Designing a minibinder against pyridoxamine 5'-phosphate oxidase

The target is a pyridoxamine 5'-phosphate oxidase from Chloroflexota, with this sequence: MPSRRNKIEMTPDELQAFLENGYTLQVASNGPRGAPHLAAMWYSLDETGLIQFTTFTKSQKIVNLQRDPHITCMLEDGKAYSELRGLVVEGQAEVTIGDVDATLAVMARNPEKYGGGGPNAQQSSEDARRIAAKRCVVKVRPDKIYSWDHNKLSGVY

The binder is a helical miniprotein of 66 residues that starts as: SEESLDELLRFLFGPAYDKLSPKDKESFRRQLARLLEIIDSDDDDDDDDADDLFDAFLPSAFRRIQ

The predicted pose of the binder on its target:
């Protein structure tokens, strides 16, 4: 049954553009006693359009995802009600541990969107390399995506 | 060191970091140095909390420089 929800959903092209231009991803993983763990993450898209980010291998979110790979991500923006937009991706995490060069490459792609990074990722400081050695790459394989764009409500309320 | 922290902040935030006032750069250096010390501390149990706080630093600090 269609609802007003369907009328405000983003199209596939709008979803892609929203993901490409987004800044802060809210990431949820399942905690050891059922309570969700939340983290705000910088992210990028890989070459096939999947959400990816790096995080510390020993972090609570990685402990959770290694036990239970279910991951939920939210990206949203806007302040005025008429401009609120967002999406939620429900999916499964692929965690890659121990690949320092891949980790540095993903770290560099995040700053590109935020005004930095780029060609110096492999020539980064000793501190950046030390940090990358403790981090891993997470890719999100989506199972379900839903979205809203309140700009599509124009003339409905 | 100050130079090492600036290099890492420039890697994390790009050229926008160089446009900050000296006061703002010093604030970011202090925050990053504190987080790196927490990450490098010797207690494994504390590392989990510090690691998540470090990841939260990047988006929060970036919003302040926009």
């Amino acid at each position: 049954m269609p609802s007003r929800r369907n009328k405000i959903e983003m199209t596939p092209d709008e979803l892609q553009a929203f993901l490409e231009n987004g800044y802060t991803l809210q990431v949820a993983s399942n905690g050891p006693r059922g309570a969700p763990h939340l983290a705000a993450m910088w992210y990028s898209l890989d070459e096939t359009g999947l959400i990816q980010f790096t995080t510390f291998t020993k972090s609570q979110k990685i402990v959770n995802l290694q036990r239970d790979p279910h991951i939920t991500c939210m990206l949203e923006d806007g302040k005025a009600y008429s401009e609120l937009r967002g999406l939620v991706v429900e999916g499964q995490a692929e965690v890659t541990i121990g690949d320092v060069d891949a980790t540095l490459a993903v770290m560099a792609r995040n700053p590109e969107k935020y005004g930095g990074g780029g060609p110096n990722a492999q020539q980064s400081s000793e501190d950046a390399r030390r940090i990358a050695a403790k981090r891993c790459v997470v890719k999100v394989r989506p199972d379900k995506i839903y979205s809203w764009d309140h700009n599509k409500l124009s003339g409905v309320y | 060191s100050e130079e090492s922290l600036d290099e890492l902040l420039r890697f994390l935030f790009g050229p926008a970091y160089d446009k900050l006032s000296p006061k703002d750069k010093e604030s970011f250096r202090r925050q990053l140095a504190r987080l790196l010390e927490i990450i490098d501390s010797d207690d494994d149990d504390d590392d989990d909390d510090a690691d998540d706080l470090f990841d939260a630093f990047l988006p929060s600090a970036f919003r302040r420089i926009q």

The target site spans strands bearing His37, Met41, Thr55, Phe56 and Arg135, and helices that include Leu104 to Gly115 and Asp127 to Lys134. Loops contribute Trp42, Lys58 and Ser59, among others. All structures and binding outcomes here are predictions of interface quality, untested by experiment. Each candidate makes two substitutions in the binder and is compared with the working design, the best one so far.

1. Ser4Tyr in helix 1 and Asp55Arg in helix 4 are computed to be unfavorable. Neither this candidate nor the starting binder can be placed reliably on the target, so there are no contacts to explain the result.

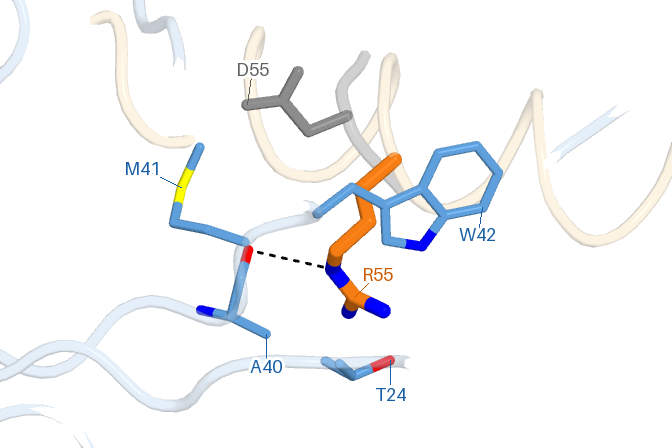
Asp55Arg near target Thr24, Met41 and Trp42, with the old binder laid onto the new pose, the old side chain gray, the new one orange and target residues blue. Here and below, any dashes link polar atoms that lie close in one sampled model; the text counts only contacts that most of the models share.

2. With Glu7Leu in helix 1 and Gly14Ser in the following loop, predicted affinity decreases. The binding mode is still undefined, leaving the cause open, and the starting sequence remains the working design.

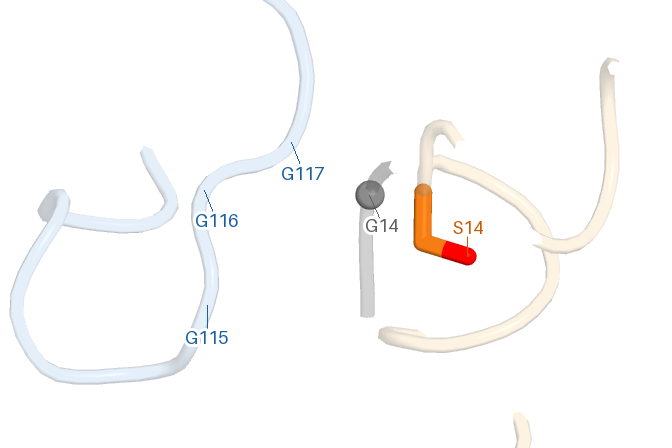
Gly14Ser with target Gly115, Gly116 and Gly117.

3. Ala50Leu and Pro59Gln, both in helix 4, are expected to enhance affinity. A credible complex now emerges: binder Leu50 rests against target Phe56, while Gln59 hydrogen-bonds to target Thr24 and the backbone of Ala40. Leucine offers the aromatic ring more nonpolar surface, and removing proline may steady the helix. Either could account for the gain, and both are carried forward.

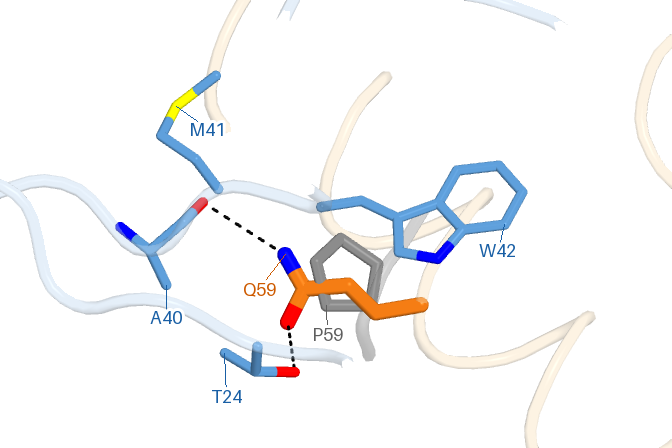
Pro59Gln with target Thr24, Ala40, Met41 and Trp42.

4. Pro15Asp in helix 2 and Asp47Trp in helix 4 leave predicted affinity essentially unchanged. Position 15 makes no lasting contact either way, whereas Trp47 newly reaches target Phe56 and Lys58. Binder Asp51 takes over from Asp55 in a salt bridge to target Arg135, and binder Phe54 loses target Ile131. Gains and losses seem to cancel, and the pair is not kept.

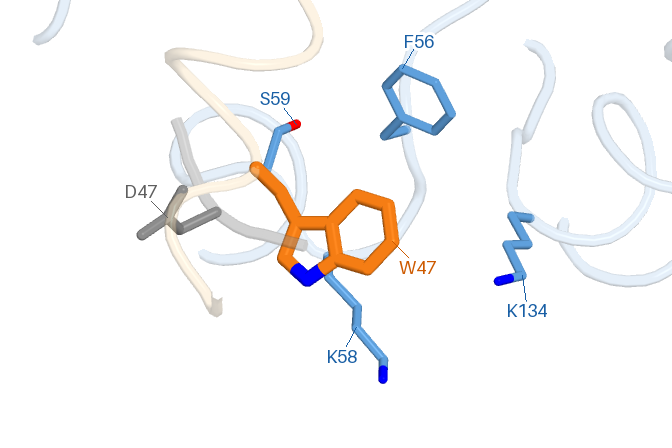
Asp47Trp with target Phe56, Lys58, Ser59 and Lys134.

5. The predicted effect of Leu8Tyr in helix 1 and Asp46Ser in a loop is negative. Binder Leu8 had fitted against target Asp127, Ala128 and Ile131, while Asp46 only grazed target Lys58. The binder's placement now becomes uncertain, perhaps because tyrosine is too bulky to sit so near the target helix.

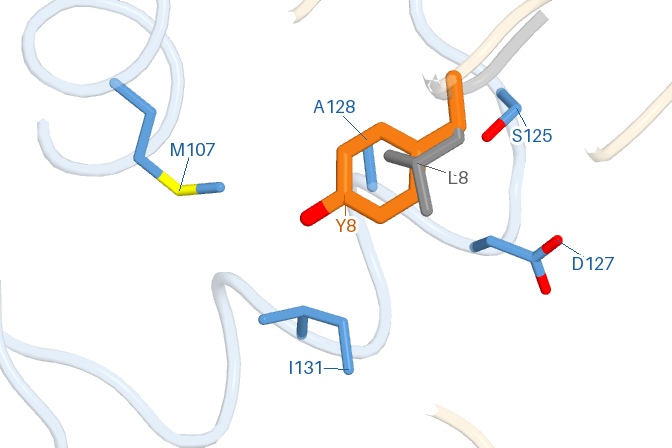
Leu8Tyr with target Met107, Asp127, Ala128 and Ile131.

6. Asp51Glu and Phe62Trp, both in helix 4, make the candidate less likely to bind, by the model. Binder Asp51 had hydrogen-bonded to target Thr55, Ser59 and the Phe56 backbone, and formed a salt bridge with Lys61. Here Glu51 merely leans on Phe56. Trp62 keeps the phenylalanine's contacts with target Tyr23 and Trp42, so the lost polar network is a plausible cause, though the larger ring may also cost something.

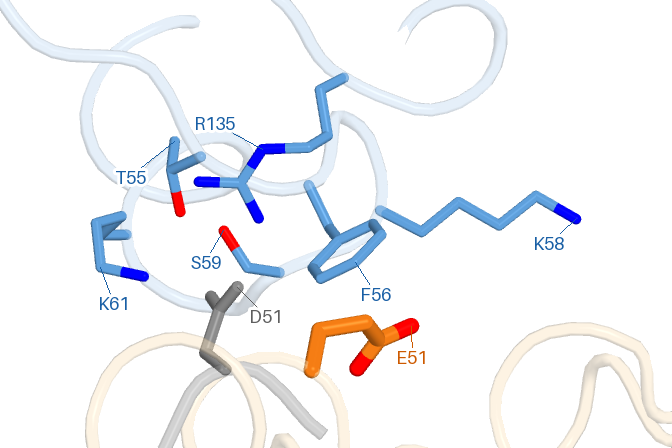
Asp51Glu with target Thr55, Phe56, Ser59 and Lys61.

7. Phe11Glu in helix 1 and Ile39Val in helix 3 are expected to reduce affinity sharply. Binder Phe11 had nestled among target Leu104, Met107, Ala108 and Ala128, and Ile39 against target Phe56 and Lys134. No dependable complex remains. Burying a carboxylate in that nonpolar patch probably costs more than trimming isoleucine by one carbon.

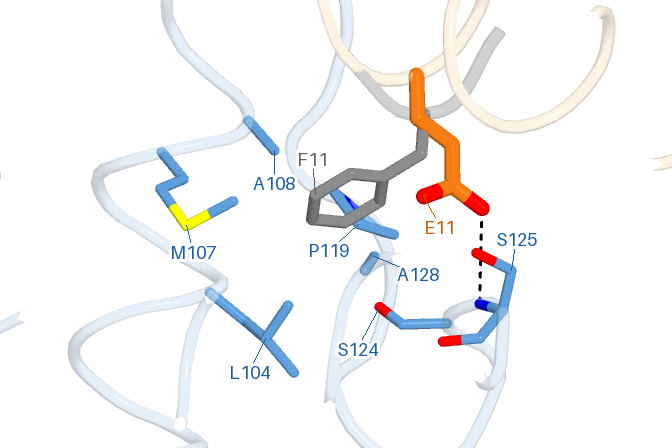
Phe11Glu with target Leu104, Met107, Ala108 and Ala128.

8. Leu8His and the loop substitution Asp44Glu are computed to be strongly unfavorable. The model no longer settles on a binding mode. Since binder Asp44 had no persistent partner, suspicion falls on histidine, a rigid, polar ring where leucine had met target Ala128 and Ile131.

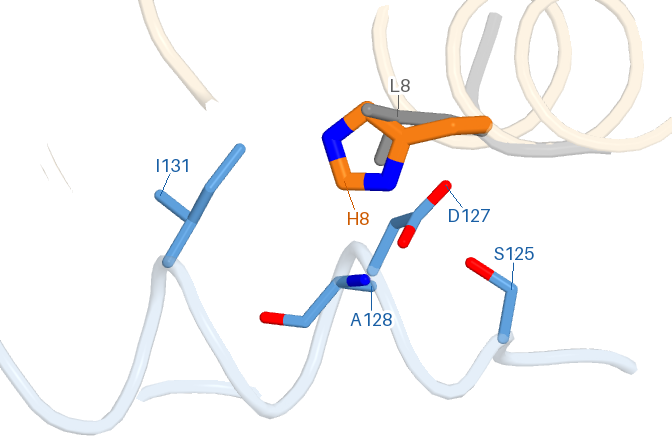
Leu8His with target Ser125, Asp127, Ala128 and Ile131.

9. When Asp47Trp and Asp51Glu are combined, predicted affinity increases greatly. Trp47 lies against target Phe56 and Lys58, where aspartate had no steady contact. Glu51 retains hydrogen bonds to target Thr55 and the Phe56 backbone, gives up Ser59, and switches its salt bridge from Lys61 to Arg135. Neither substitution brought a gain in its earlier pairing. Tryptophan may position the helix to suit the longer acid, or the earlier partners may have masked a benefit. Both join the working design.

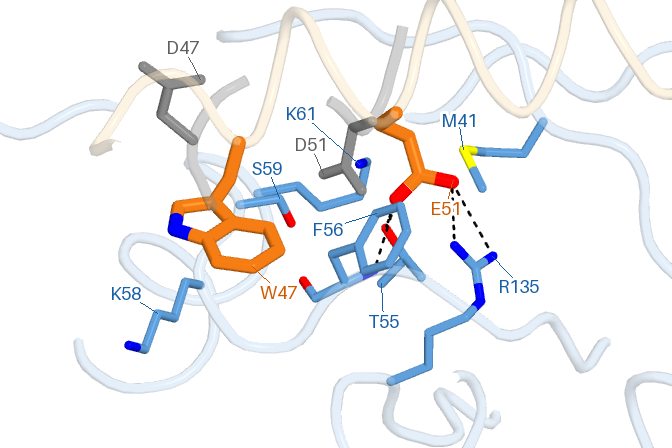
Asp51Glu and Asp47Trp with target Thr55, Phe56, Lys58 and Arg135.

10. Asp40Phe in helix 3 and Leu58Phe in helix 4 have a negative predicted effect. Phe40 contacts target Arg130 and Ile131, and Phe58 meets target Trp42 more fully than leucine did. However, the salt bridge from binder Asp40 to Arg130 disappears, as does the hydrogen bond from the binder's Phe11 backbone to target Asn120. The added nonpolar contact apparently does not repay these losses.

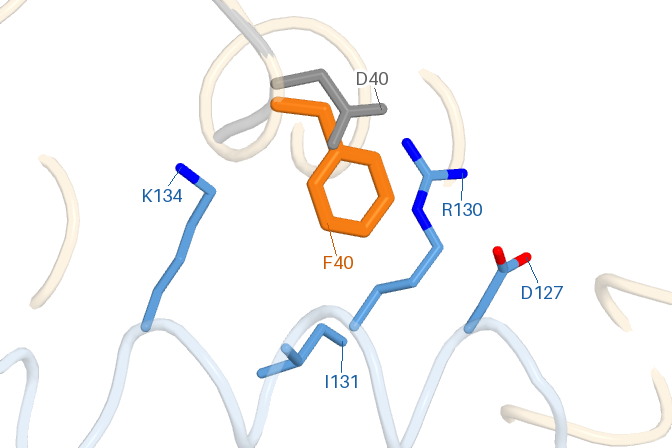
Asp40Phe with target Asp127, Arg130, Ile131 and Lys134.

11. Ala16Asp in helix 2 and Asp42Lys in a loop are expected to reduce affinity. Position 16 keeps its backbone hydrogen bond to target Gly116. Binder Asp42 had formed salt bridges with target Lys58 and Lys134, whereas Lys42 finds no partner. Reversing the charge beside two lysines is the likelier culprit.

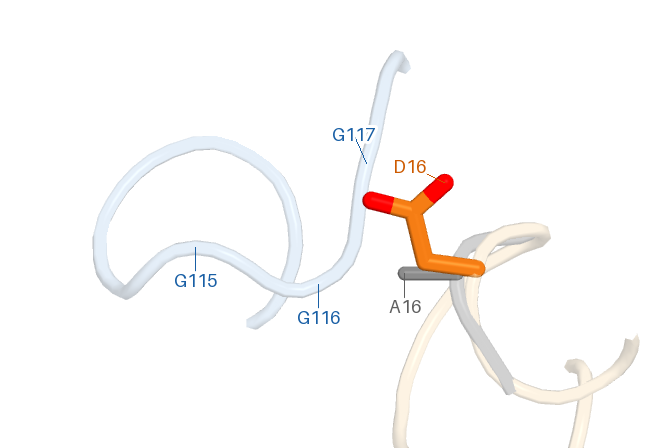
Ala16Asp with target Gly115, Gly116 and Gly117.

12. Ala16Gly and Asp55Leu are computed to be favorable. Glycine gives up alanine's packing against target Gly116 but preserves the backbone hydrogen bond. Binder Asp55 had only brushed target Ala40, whereas Leu55 settles against target Trp42, joined by binder Leu58. Exchanging an underused charge for a nonpolar group beside an indole is a reasonable source of the gain, though it is not tested alone. Both substitutions are kept.

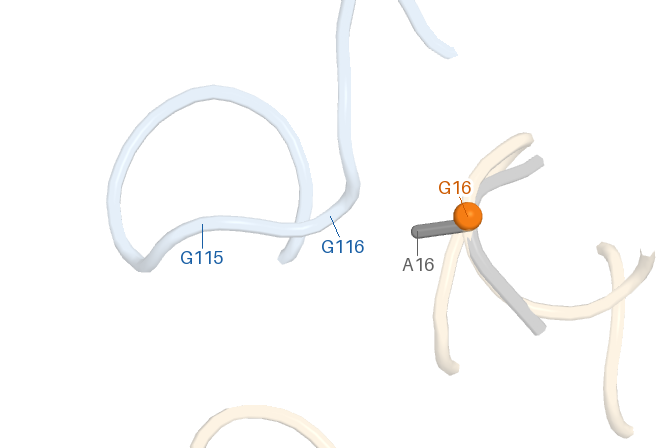
Ala16Gly with target Gly115 and Gly116.

13. With Leu8Pro and Ile39Gly, predicted affinity decreases steeply. The complex can no longer be modelled with confidence. Binder Leu8 had covered target Ala128 and Ile131, and Ile39 target Phe56 and Lys134. Both replacements remove nonpolar bulk and tend to destabilize helices, so the fold may suffer along with the interface.

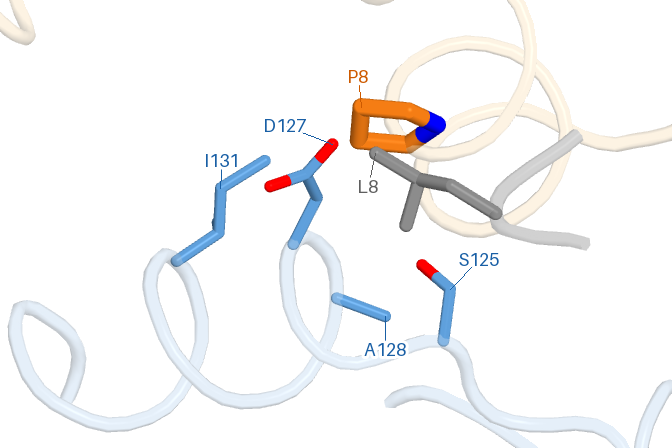
Leu8Pro with target Ser125, Asp127, Ala128 and Ile131.

14. Leu8Ala, paired with Phe54Tyr in helix 4, makes binding more likely, by the model. Ala8 stays against target Asp127 and Ala128, releases Ile131, and gains a backbone hydrogen bond to Ser125. Tyr54 extends the phenylalanine's contact with target Arg135 to Phe56 and Ile131. Binder Leu36 and Ile39 also gain contacts along the target helix, although the backbone hydrogen bonds of binder Gly16 and Ile39 are lost. A smaller residue at position 8 may let the others close in. Both substitutions enter the working design.

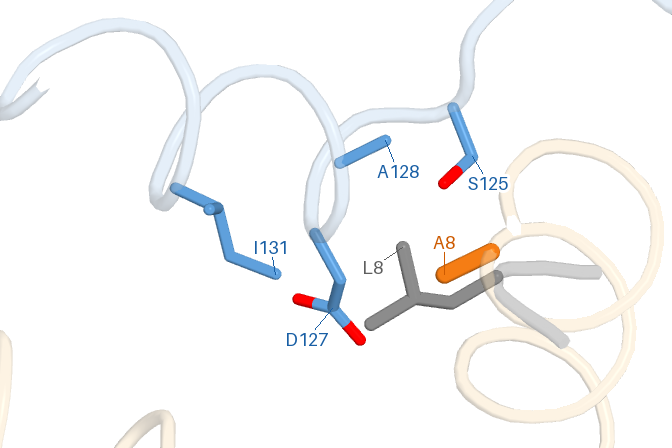
Leu8Ala with target Ser125, Asp127, Ala128 and Ile131.

15. For Phe11Trp with Leu36Gln in helix 3, the predicted effect is strongly negative. Trp11 occupies much the same nonpolar patch as phenylalanine, hydrogen-bonding to the backbone of target Ala121 in place of the bond to Asn120. Gln36 only skims target Asp127, Arg130 and Ile131, which leucine had covered. That loosening could explain the drop, but so could a poorer fit of the larger ring.

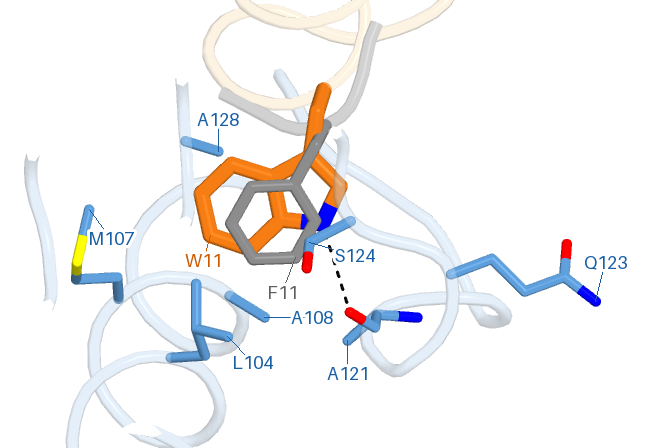
Phe11Trp with target Leu104, Met107, Ala108 and Ala121.

16. Ile39Asp and Trp47Asp are expected to reduce affinity severely. Both original side chains had lain against target Phe56, with Ile39 also meeting target Ile131 and Lys134, and Trp47 target Lys58. The binder now has no reliable placement. Even with lysines nearby, short carboxylates seem unable to replace nonpolar cover around Phe56.

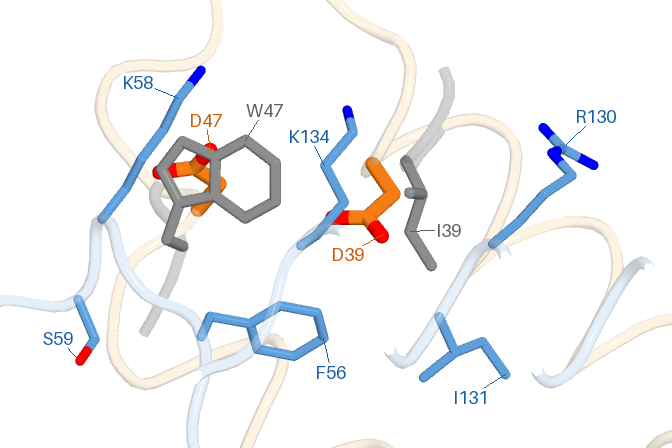
Ile39Asp and Trp47Asp with target Phe56, Lys58, Ile131 and Lys134.

17. Leu12Thr and Phe13Trp, both in helix 1, are computed to be highly unfavorable. The original residues made only glancing contacts. The Thr12 backbone now hydrogen-bonds to target Asn110, and Trp13 reaches target Gly115, but binder Phe62 loses target Trp42 and Pro111, and binder Phe11 loses target Ser124. Leu12 and Phe13 may therefore act indirectly, holding the binder's helices in position.

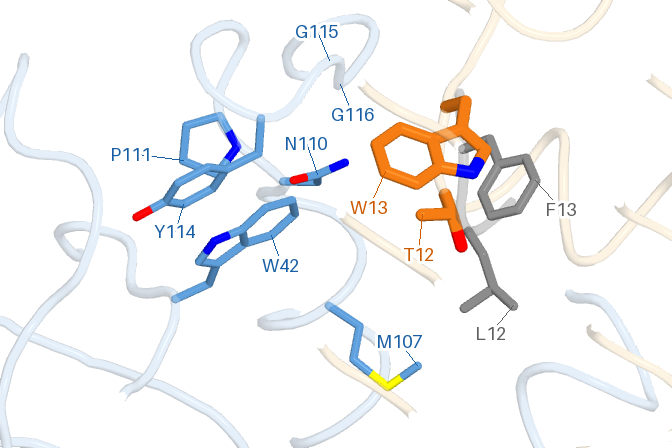
Leu12Thr and Phe13Trp with target Trp42, Asn110, Pro111 and Gly115.

18. Asp48Gln and Phe62Leu, both in helix 4, make the candidate far less likely to bind, by the model. Binder Asp48 had hydrogen-bonded to target His37 and the Gln60 backbone, and glutamine keeps neither bond. Leu62 retains target Trp42 and Tyr114 but lacks phenylalanine's reach to Asn110, Pro111 and Gly115. Both ends of the helix lose contacts, and either loss could contribute.

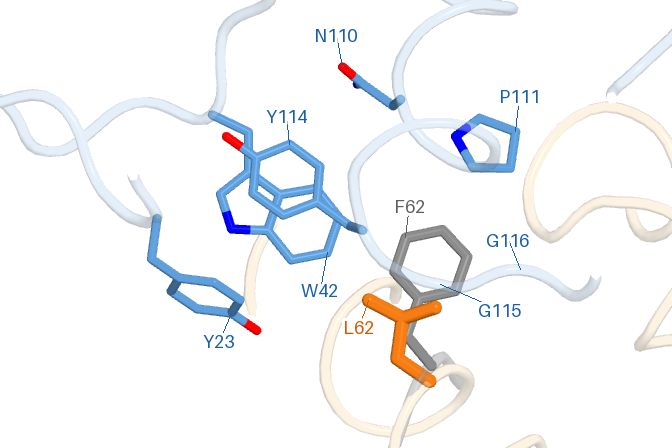
Phe62Leu with target Trp42, Asn110, Pro111, Tyr114 and Gly115.

The best design overall is candidate 14, which carries Leu8Ala, Ala16Gly, Asp47Trp, Ala50Leu, Asp51Glu, Phe54Tyr, Asp55Leu and Pro59Gln. Its interface is modelled with confidence, and it is predicted to bind far better than the starting design. Its sequence is: SEESLDEALRFLFGPGYDKLSPKDKESFRRQLARLLEIIDSDDDDDWDDLEDLYLAFLQSAFRRIQ

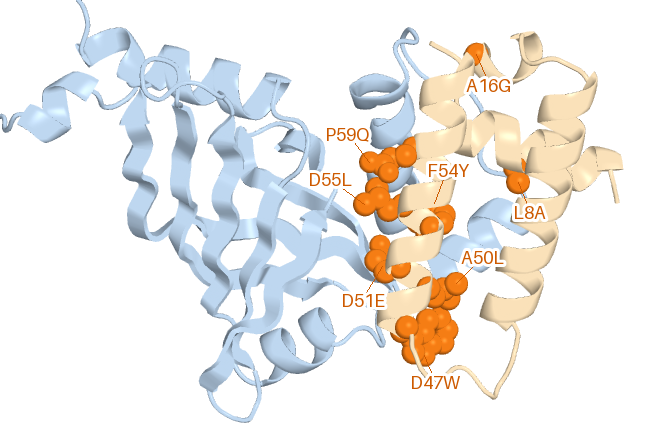
The final complex, with the target pale blue, the binder pale orange and the side chains that differ from the start as orange spheres.

The predictions favor nonpolar cover over three parts of this target, although the paired substitutions make each residue's share an inference. Target Phe56 is best surrounded by sizable aliphatic and aromatic groups, here binder Ile39, Trp47, Leu50 and Tyr54. Target Trp42 is met by binder Leu55, Gln59 and Phe62, with phenylalanine faring better at 62 than tryptophan or leucine in the pairs tried. Against the target helices, the model prefers binder Phe11 in the patch around target Leu104 and Met107, together with leucine at binder position 36 and a small alanine at 8.

Around these patches, the predictions favor acids with specific partners: binder Asp40 with target Arg130, Asp48 with target His37 and Gln60, and Glu51, when accompanied by Trp47, with target Thr55 and Arg135. They argue against charged or polar replacements at binder positions 11, 36, 39 and 47, rings at 8, and a positive charge at 42 beside the target's lysines. They also discourage helix breakers at 8 and 39, and changes to Leu12 and Phe13, which appear to support the interface while making little contact themselves.